Mutations in a nanobody against a barstar domain protein

The target is a barstar (barnase inhibitor) domain-containing protein from Betaproteobacteria.

Target sequence: MRTESPMKNAIHSFKTESTLTLDLKGVRSKKALMEALGTSLKLPKHYGQNWDAFADCVMDADWAKAAGYTVLVLDSAAAQKRFGEDWDTLTDILEEACDWWGERDKAFHVVMA

Starting nanobody (VHH) binder, numbered sequentially rather than by an antibody scheme: QLQLVESGGGLVQAGGSLRLSCTASGRTGAAGWFRQGPGKEREFVASITGFTGITYYADSVKGRFTISRDNAKNTLYLQMNSLKSEDTAVYYCAKHNNFVGLDGTVRPGGYDVWGKGTRVTVSS

Predicted starting complex, target first:
């Protein structure tokens, strides 16, 4: 059971080696979204620009060389409305990546803004 | 807000089977089942990831219980086979969320939406 709002106005700190920014302002098509994912998350050249490829990349040890990651997702409320099912798929993958790396003792935080 | 409603609980004899359903008001994503037996603390039963569908199980249910999801129906299932008296509990489904929201919401690897539960009684 979850019963509280755990974050108040305060200084918040995330201990991670790498911070990646996914700015979705102005990203208006699935093609543009797939390109933004590749660029913003520094995915490898062989990234196939589809959801399966994205999931494979962000849960791949060859991609995740830093000791930990914070992914800042900007314009998230508007992106949620704009992308519908694609937003659901993106966030499912990011959440799965959080669990995947957590089980492997690597910090992986996603911040929605 | 996402709402979760469990169903399918009831009385079943040891060795029997039962399938629980959890109907969501929207996409569940990563989700799981928990249970609370008489006089016990709530414990993890099973979970499934939002995209690849990787499943995890408590040791006490491995090989007997199967979690699955039907995205078209926004429904999570728990198939329970070879039931034992120690499986007697109220079963809850819950939605997992790992995001930190700048609106002041922090969800550090927790389950933040819960159903009201469905009772399973296994008689000997």
């Amino acid at each position: 059971m979850r019963t509280e709002s755990p974050m108040k106005n305060a200084i918040h700190s995330f201990k991670t080696e790498s911070t990646l920014t996914l700015d979705l302002k102005g990203v208006r098509s699935k093609k543009a979204l797939m390109e933004a994912l590749g660029t913003s998350l520094k995915l490898p050249k062989h990234y196939g620009q589809n959801w399966d490829a994205f999931a494979d990349c962000v849960m791949d040890a060859d991609w995740a060389k830093a000791a930990g990651y914070t992914v800042l997702v900007l314009d998230s409320a508007a992106a949620q409305k704009r992308f519908g099912e694609d937003w659901d798929t993106l966030t499912d993958i990011l959440e799965e990546a959080c669990d995947w790396w957590g089980e492997r003792d690597k910090a992986f935080h996603v911040v929605m803004a | 807000q996402l709402q979760l409603v469990e169903s399918g609980g009831g009385l079943v004899q040891a060795g029997g089977s039962l399938r629980l359903s959890c109907t969501a008001s929207g996409r569940t994503g990563a989700a799981g089942w928990f249970r609370q037996g008489p006089g016990k603390e709530r414990e993890f039963v099973a979970s499934i990831t939002g995209f690849t569908g990787i499943t995890y199980y408590a040791d006490s249910v491995k090989g007997r219980f199967t979690i699955s999801r039907d995205n078209a129906k926004n429904t999570l299932y728990l198939q329970m086979n070879s039931l034992k008296s120690e499986d007697t509990a109220v079963y809850y489904c819950a939605k997992h969320n790992n995001f930190v929201g700048l609106d002041g919401t922090v969800r550090p690897g927790g389950y933040d939406v819960w159903g009201k539960g469905t009772r399973v009684t296994v008689s000997s």

All structures and binding outcomes here are computer predictions, not measurements.

1. In the starting binder, the first parent sequence, Phe51 rests against target Trp51, Asp52, Ala55, Thr89, Asp92 and Ile93, and its backbone hydrogen-bonds to Glu96. Is p.Phe51Tyr good or bad for binding? Result: Neither, by prediction, so the parent sequence stays. Tyrosine keeps these contacts and adds hydrogen bonds to the side chain and backbone of target Asp52. The new bonds may only repay the cost of taking the hydroxyl out of water.

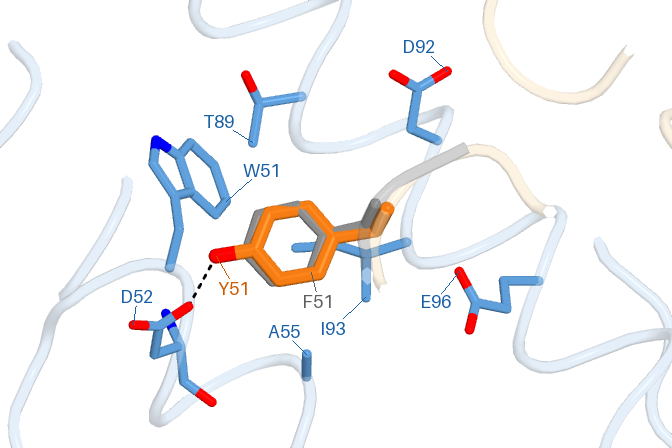
Binder p.Phe51Tyr, with the old side chain gray, the new one orange, and target Trp51, Asp52, Ala55, Thr89, Asp92, Ile93 and Glu96 blue. Dashes in these pictures mark polar contacts in a single prediction; the discussion ignores those that don't recur across predictions.

2. Binder Tyr56 only grazes target Glu103. Does p.Tyr56Asn reduce affinity for the target? Result: No, predicted affinity seems steady, and Tyr56 is retained. Asparagine makes no lasting contact. Target Glu95 gains a hydrogen bond from binder Asn98 but loses its salt bridge to Lys95 and its bond to the Asn97 backbone, apparently with little net effect.

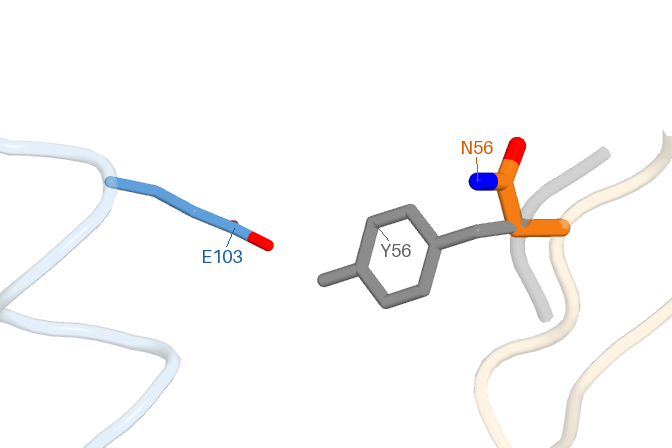
Binder p.Tyr56Asn with target Glu103.

3. Binder Gly110 has no stable contact with the target. Is p.Gly110Tyr worth making? Result: Probably not; binding is predicted to fall sharply, and the mutation is dropped. The mutant cannot be placed reliably on the target, so contacts offer no explanation. The binder's loop may need glycine's small size or backbone freedom here.

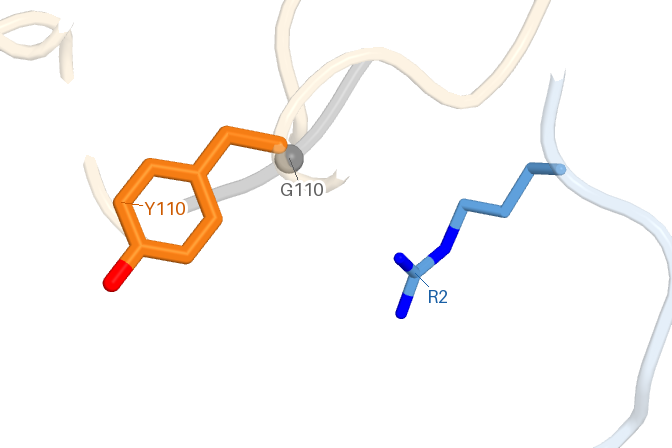
Binder p.Gly110Tyr laid onto the parent sequence's pose, with target Arg2.

4. Binder Gly101 lightly brushes target Met112. Will p.Gly101Asn let the binder engage the target more strongly? Result: Yes, stronger binding is predicted, and this mutant becomes the parent sequence. Asparagine only skims target Val111 and Met112, but the pose shifts. Binder His96 now meets target Met1, and binder Asn98 gains a hydrogen bond to target Glu95, which loses its links to binder Lys95 and Asn97. The same exchange at Glu95 brings no gain in mutant 2, so the benefit may instead come from restraining a flexible loop.

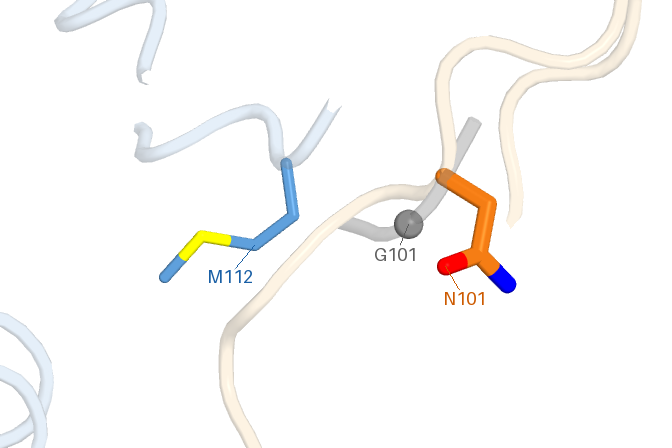
Binder p.Gly101Asn with target Met112.

5. Binder Thr52 lies against target Glu96 and hydrogen-bonds to it through both backbone and side chain. Is p.Thr52His likely to strengthen binding? Result: Yes, a gain is predicted, and the mutation joins the parent sequence. Histidine makes the same kinds of contact, while binder His96 leaves target Met1. The contacts do not explain the gain, though the imidazole ring may be a better partner for the carboxylate.

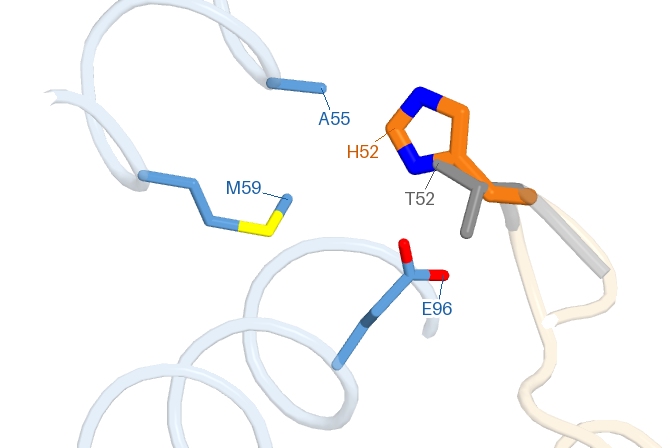
Binder p.Thr52His with target Ala55, Met59 and Glu96.

6. Binder His52 now holds target Glu96 through packing and hydrogen bonds. True or false: the p.His52Asp mutant and the parent sequence bind about equally? Result: False; the mutant is predicted to bind far worse and is set aside. No dependable pose emerges. Unlike threonine or histidine, aspartate would put a negative charge beside Glu96, making repulsion a likely cause.

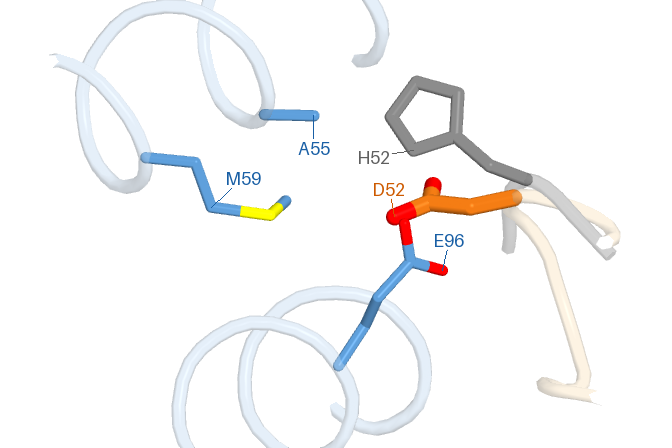
Binder p.His52Asp laid onto the parent sequence's pose, with target Ala55, Met59 and Glu96.

7. Binder Phe51 sits among target Trp51, Asp52, Ala55, Thr89, Asp92 and Ile93, its backbone bonded to Glu96. Is p.Phe51Arg good or bad for binding? Result: Bad, with a large predicted loss, so Phe51 stays. The mutant's position on the target is uncertain. Despite the nearby aspartates, this pocket probably needs a nonpolar ring and accommodates a buried charge poorly.

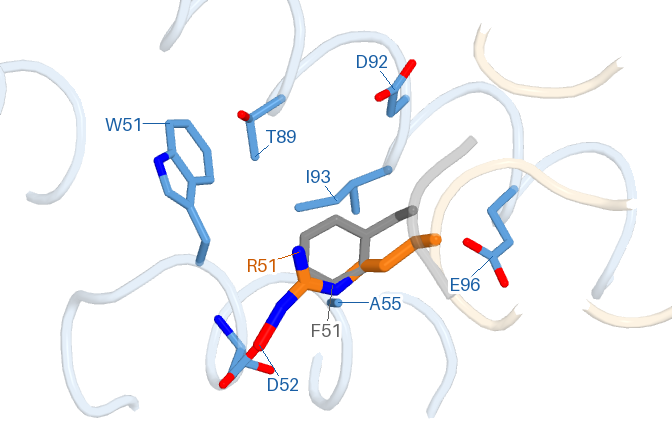
Binder p.Phe51Arg with target Trp51, Asp52, Ala55, Thr89, Asp92, Ile93 and Glu96.

8. Binder Arg27 leans on target Asp88 and forms salt bridges with Asp88 and Asp92. Does p.Arg27Asn reduce affinity? Result: Yes, computed affinity seems to decrease, and Arg27 is kept. Asparagine still touches Asp88 but makes neither salt bridge. New packing of binder Ile54 on target Trp100 and binder Leu102 on target Val111 apparently cannot make up for the lost charge pairing.

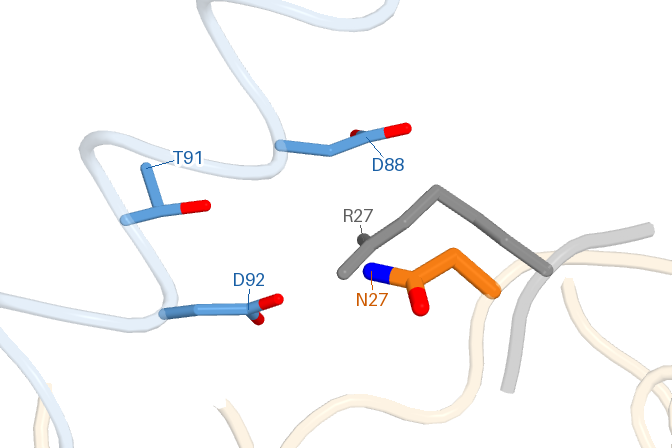
Binder p.Arg27Asn with target Asp88, Thr91 and Asp92.

9. Binder His96 hydrogen-bonds to target Glu95. Is p.His96Lys worth making? Result: Probably, yes. A gain in binding is predicted, and the mutation enters the parent sequence. Lysine trades that hydrogen bond for a salt bridge with target Asp99. Binder Ile54 also settles against target Glu96 and Trp100, and binder Tyr56 against Asp99. A long, positive side chain plausibly suits this acidic helix, and the added packing may help.

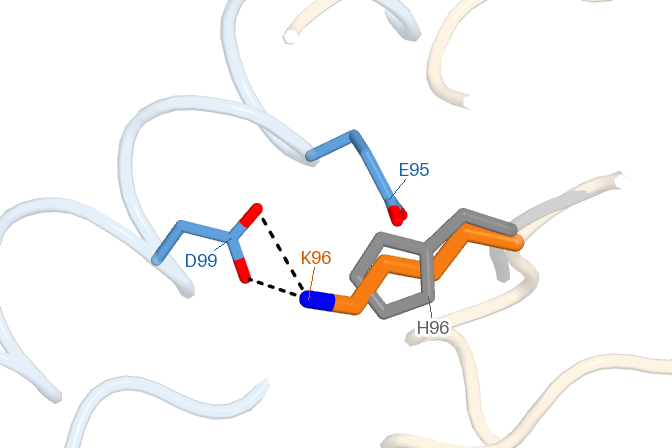
Binder p.His96Lys with target Glu95 and Asp99.

10. Binder Phe51 now contacts target Trp51, Ala55, Thr89, Asp92 and Ile93, still with its backbone bond to Glu96. Will p.Phe51Ile let the binder engage more strongly? Result: No, much less strongly by prediction, and the mutation is dropped. Isoleucine keeps the backbone bond but packs only against Asp92 and Ile93. Binder Arg27 swaps its salt bridge with target Asp88 for a hydrogen bond to Thr89, and binder Ile54 and Tyr56 lose their packing with target Glu96 and Asp99, respectively. A short, branched side chain seems to underfill the pocket and unsettle neighboring contacts.

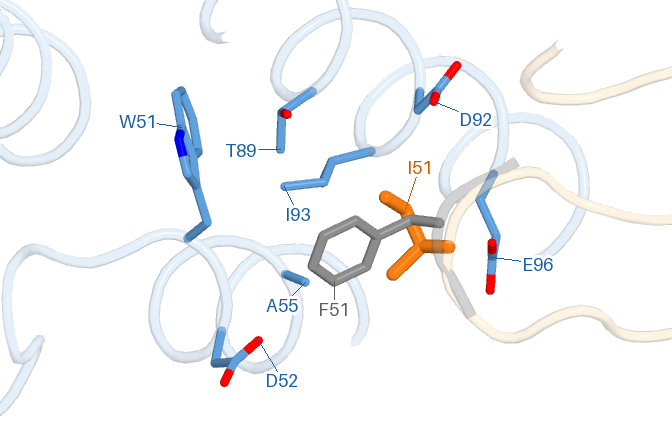
Binder p.Phe51Ile with target Trp51, Asp52, Ala55, Thr89, Asp92, Ile93 and Glu96.

11. Binder Phe51 occupies that same pocket by target Trp51 and Ile93. With His52, Lys96 and Asn101 in the parent sequence, is p.Phe51Tyr likely to strengthen binding? Result: No, it is predicted to be about neutral and is not adopted. Tyrosine again preserves the packing and adds hydrogen bonds to target Asp52, suggesting that the ring matters more than the hydroxyl.

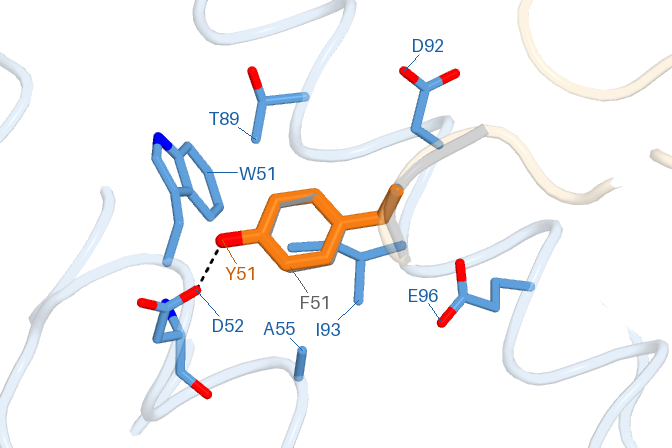
Binder p.Phe51Tyr with target Trp51, Asp52, Ala55, Thr89, Asp92, Ile93 and Glu96.

12. Binder Ile54 rests on target Glu96 and Trp100. True or false: the p.Ile54Ser mutant and the parent sequence bind about equally? Result: True, as modelled, and the parent sequence is unchanged. Serine only just reaches Glu96, and binder Tyr56 stops packing against target Asp99 and Glu103. These contacts appear dispensable, which points to the salt bridge as the likelier source of the gain in mutant 9.

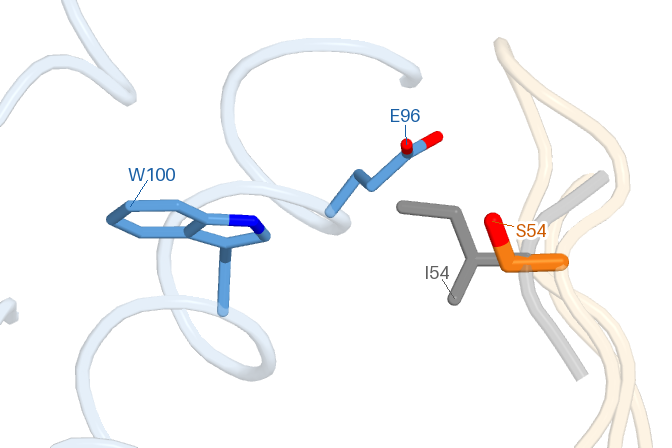
Binder p.Ile54Ser with target Glu96 and Trp100.

13. Binder Asn101 makes only glancing contact with target Met112. Is p.Asn101Leu good or bad for binding? Result: Neither; little change is expected, and Asn101 stays. Leucine has no persistent target contact. That such different side chains serve about equally fits the idea that replacing glycine is what helps here.

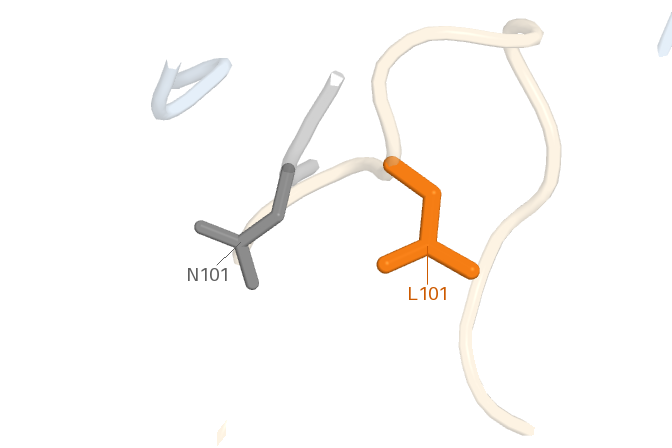
Binder p.Asn101Leu, with the old binder laid onto the new pose and no target residue close enough to draw.

14. Binder Phe51 nestles against target Trp51, Ala55, Thr89, Asp92 and Ile93. Does p.Phe51Met reduce affinity? Result: Yes, predicted affinity seems to decrease, so Phe51 remains. Methionine loses Ala55 and Thr89 but keeps the other contacts, including the backbone bond to target Glu96. Unlike isoleucine, it still reaches Trp51, which may explain its milder penalty.

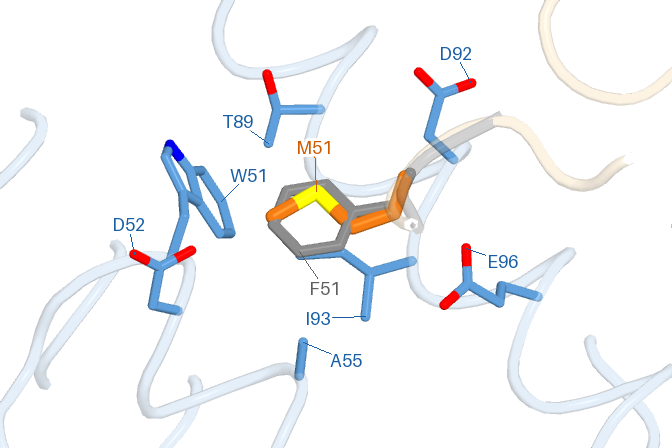
Binder p.Phe51Met with target Trp51, Asp52, Ala55, Thr89, Asp92, Ile93 and Glu96.

15. Binder Asn97 has only marginal contact with target Glu95. Is p.Asn97Arg likely to strengthen binding? Result: No, it is predicted to weaken it and is not kept. Arginine also just grazes Glu95, forming no salt bridge, while binder Asn98 loses its hydrogen bonds to Glu95 and its packing against target Cys98. The cost probably comes from disturbing this neighbor.

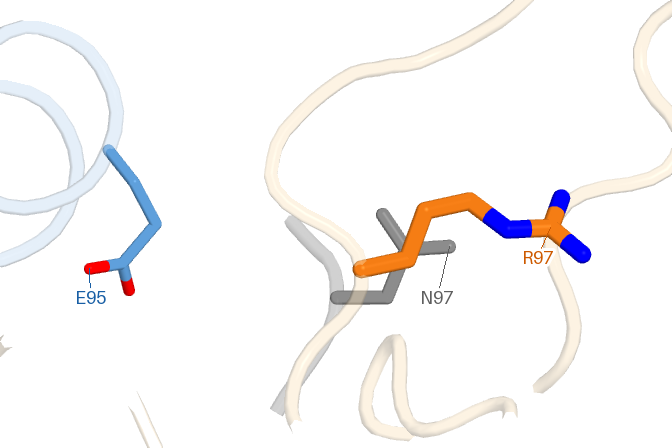
Binder p.Asn97Arg with target Glu95.

16. Binder Phe99 fits against target Thr91, Leu94, Glu95, Val110 and Met112. Will p.Phe99Tyr let the binder engage more strongly? Result: No, weaker binding is predicted, and Phe99 stays. Tyrosine loses contact with Thr91 and Leu94, and binder Asn98 loses its hydrogen bonds to Glu95. The hydroxyl may keep the ring from seating in this largely nonpolar site between helix and strand.

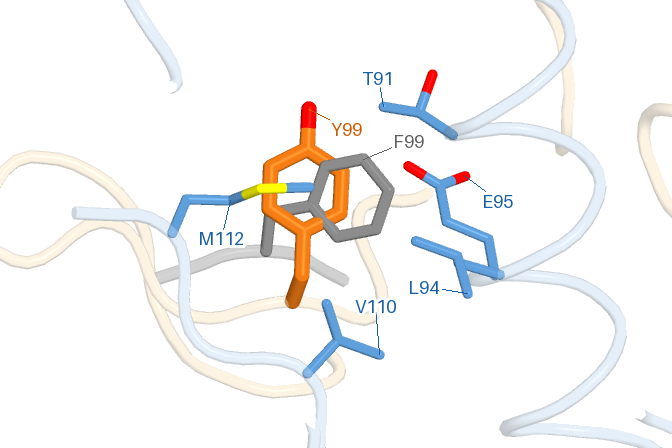
Binder p.Phe99Tyr with target Thr91, Leu94, Glu95, Val110 and Met112.

The best design overall carries p.Thr52His + p.His96Lys + p.Gly101Asn. It is predicted to bind far better than the starting nanobody, and its interface is modelled with confidence.

Final sequence: QLQLVESGGGLVQAGGSLRLSCTASGRTGAAGWFRQGPGKEREFVASITGFHGITYYADSVKGRFTISRDNAKNTLYLQMNSLKSEDTAVYYCAKKNNFVNLDGTVRPGGYDVWGKGTRVTVSS

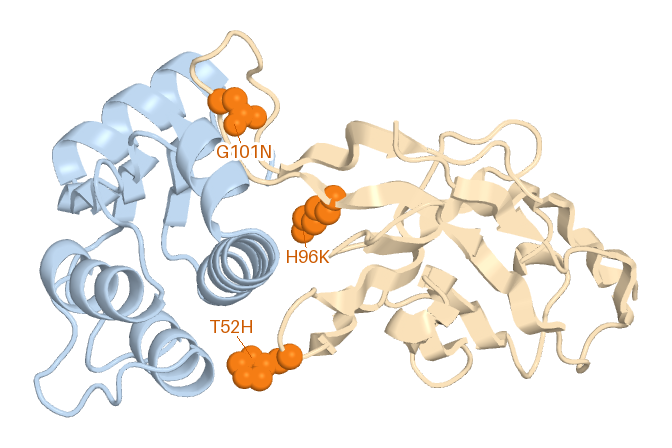
The whole final complex, with the target pale blue, the binder pale orange and the side chains that differ from the start as orange spheres.

Against this target, the predictions favor positive charges and hydrogen-bond donors placed along its acidic helix. Binder Arg27 pairs with target Asp88 and Asp92, and binder Lys96 with target Asp99. Binder Thr49 and His52 bond to target Glu96, and binder Asn98 to target Glu95 and Asp99.

They also favor aromatic anchors on the binder: phenylalanine or tyrosine at 51, and phenylalanine over tyrosine at 99. The backbones of binder Val100 and Leu102 pair with the target strand at Val110 and Met112. Between these binder residues, position 101 does better with asparagine than glycine, and leucine serves about as well as asparagine. Binder positions 54 and 56 tolerate the smaller polar residues tried.

The predictions argue against giving the binder isoleucine, methionine or arginine at 51, an acid at 52, or tyrosine in place of Gly110. They also disfavor removing the charge at 27, or adding arginine at 97, where it forms no salt bridge and appears to disturb Asn98.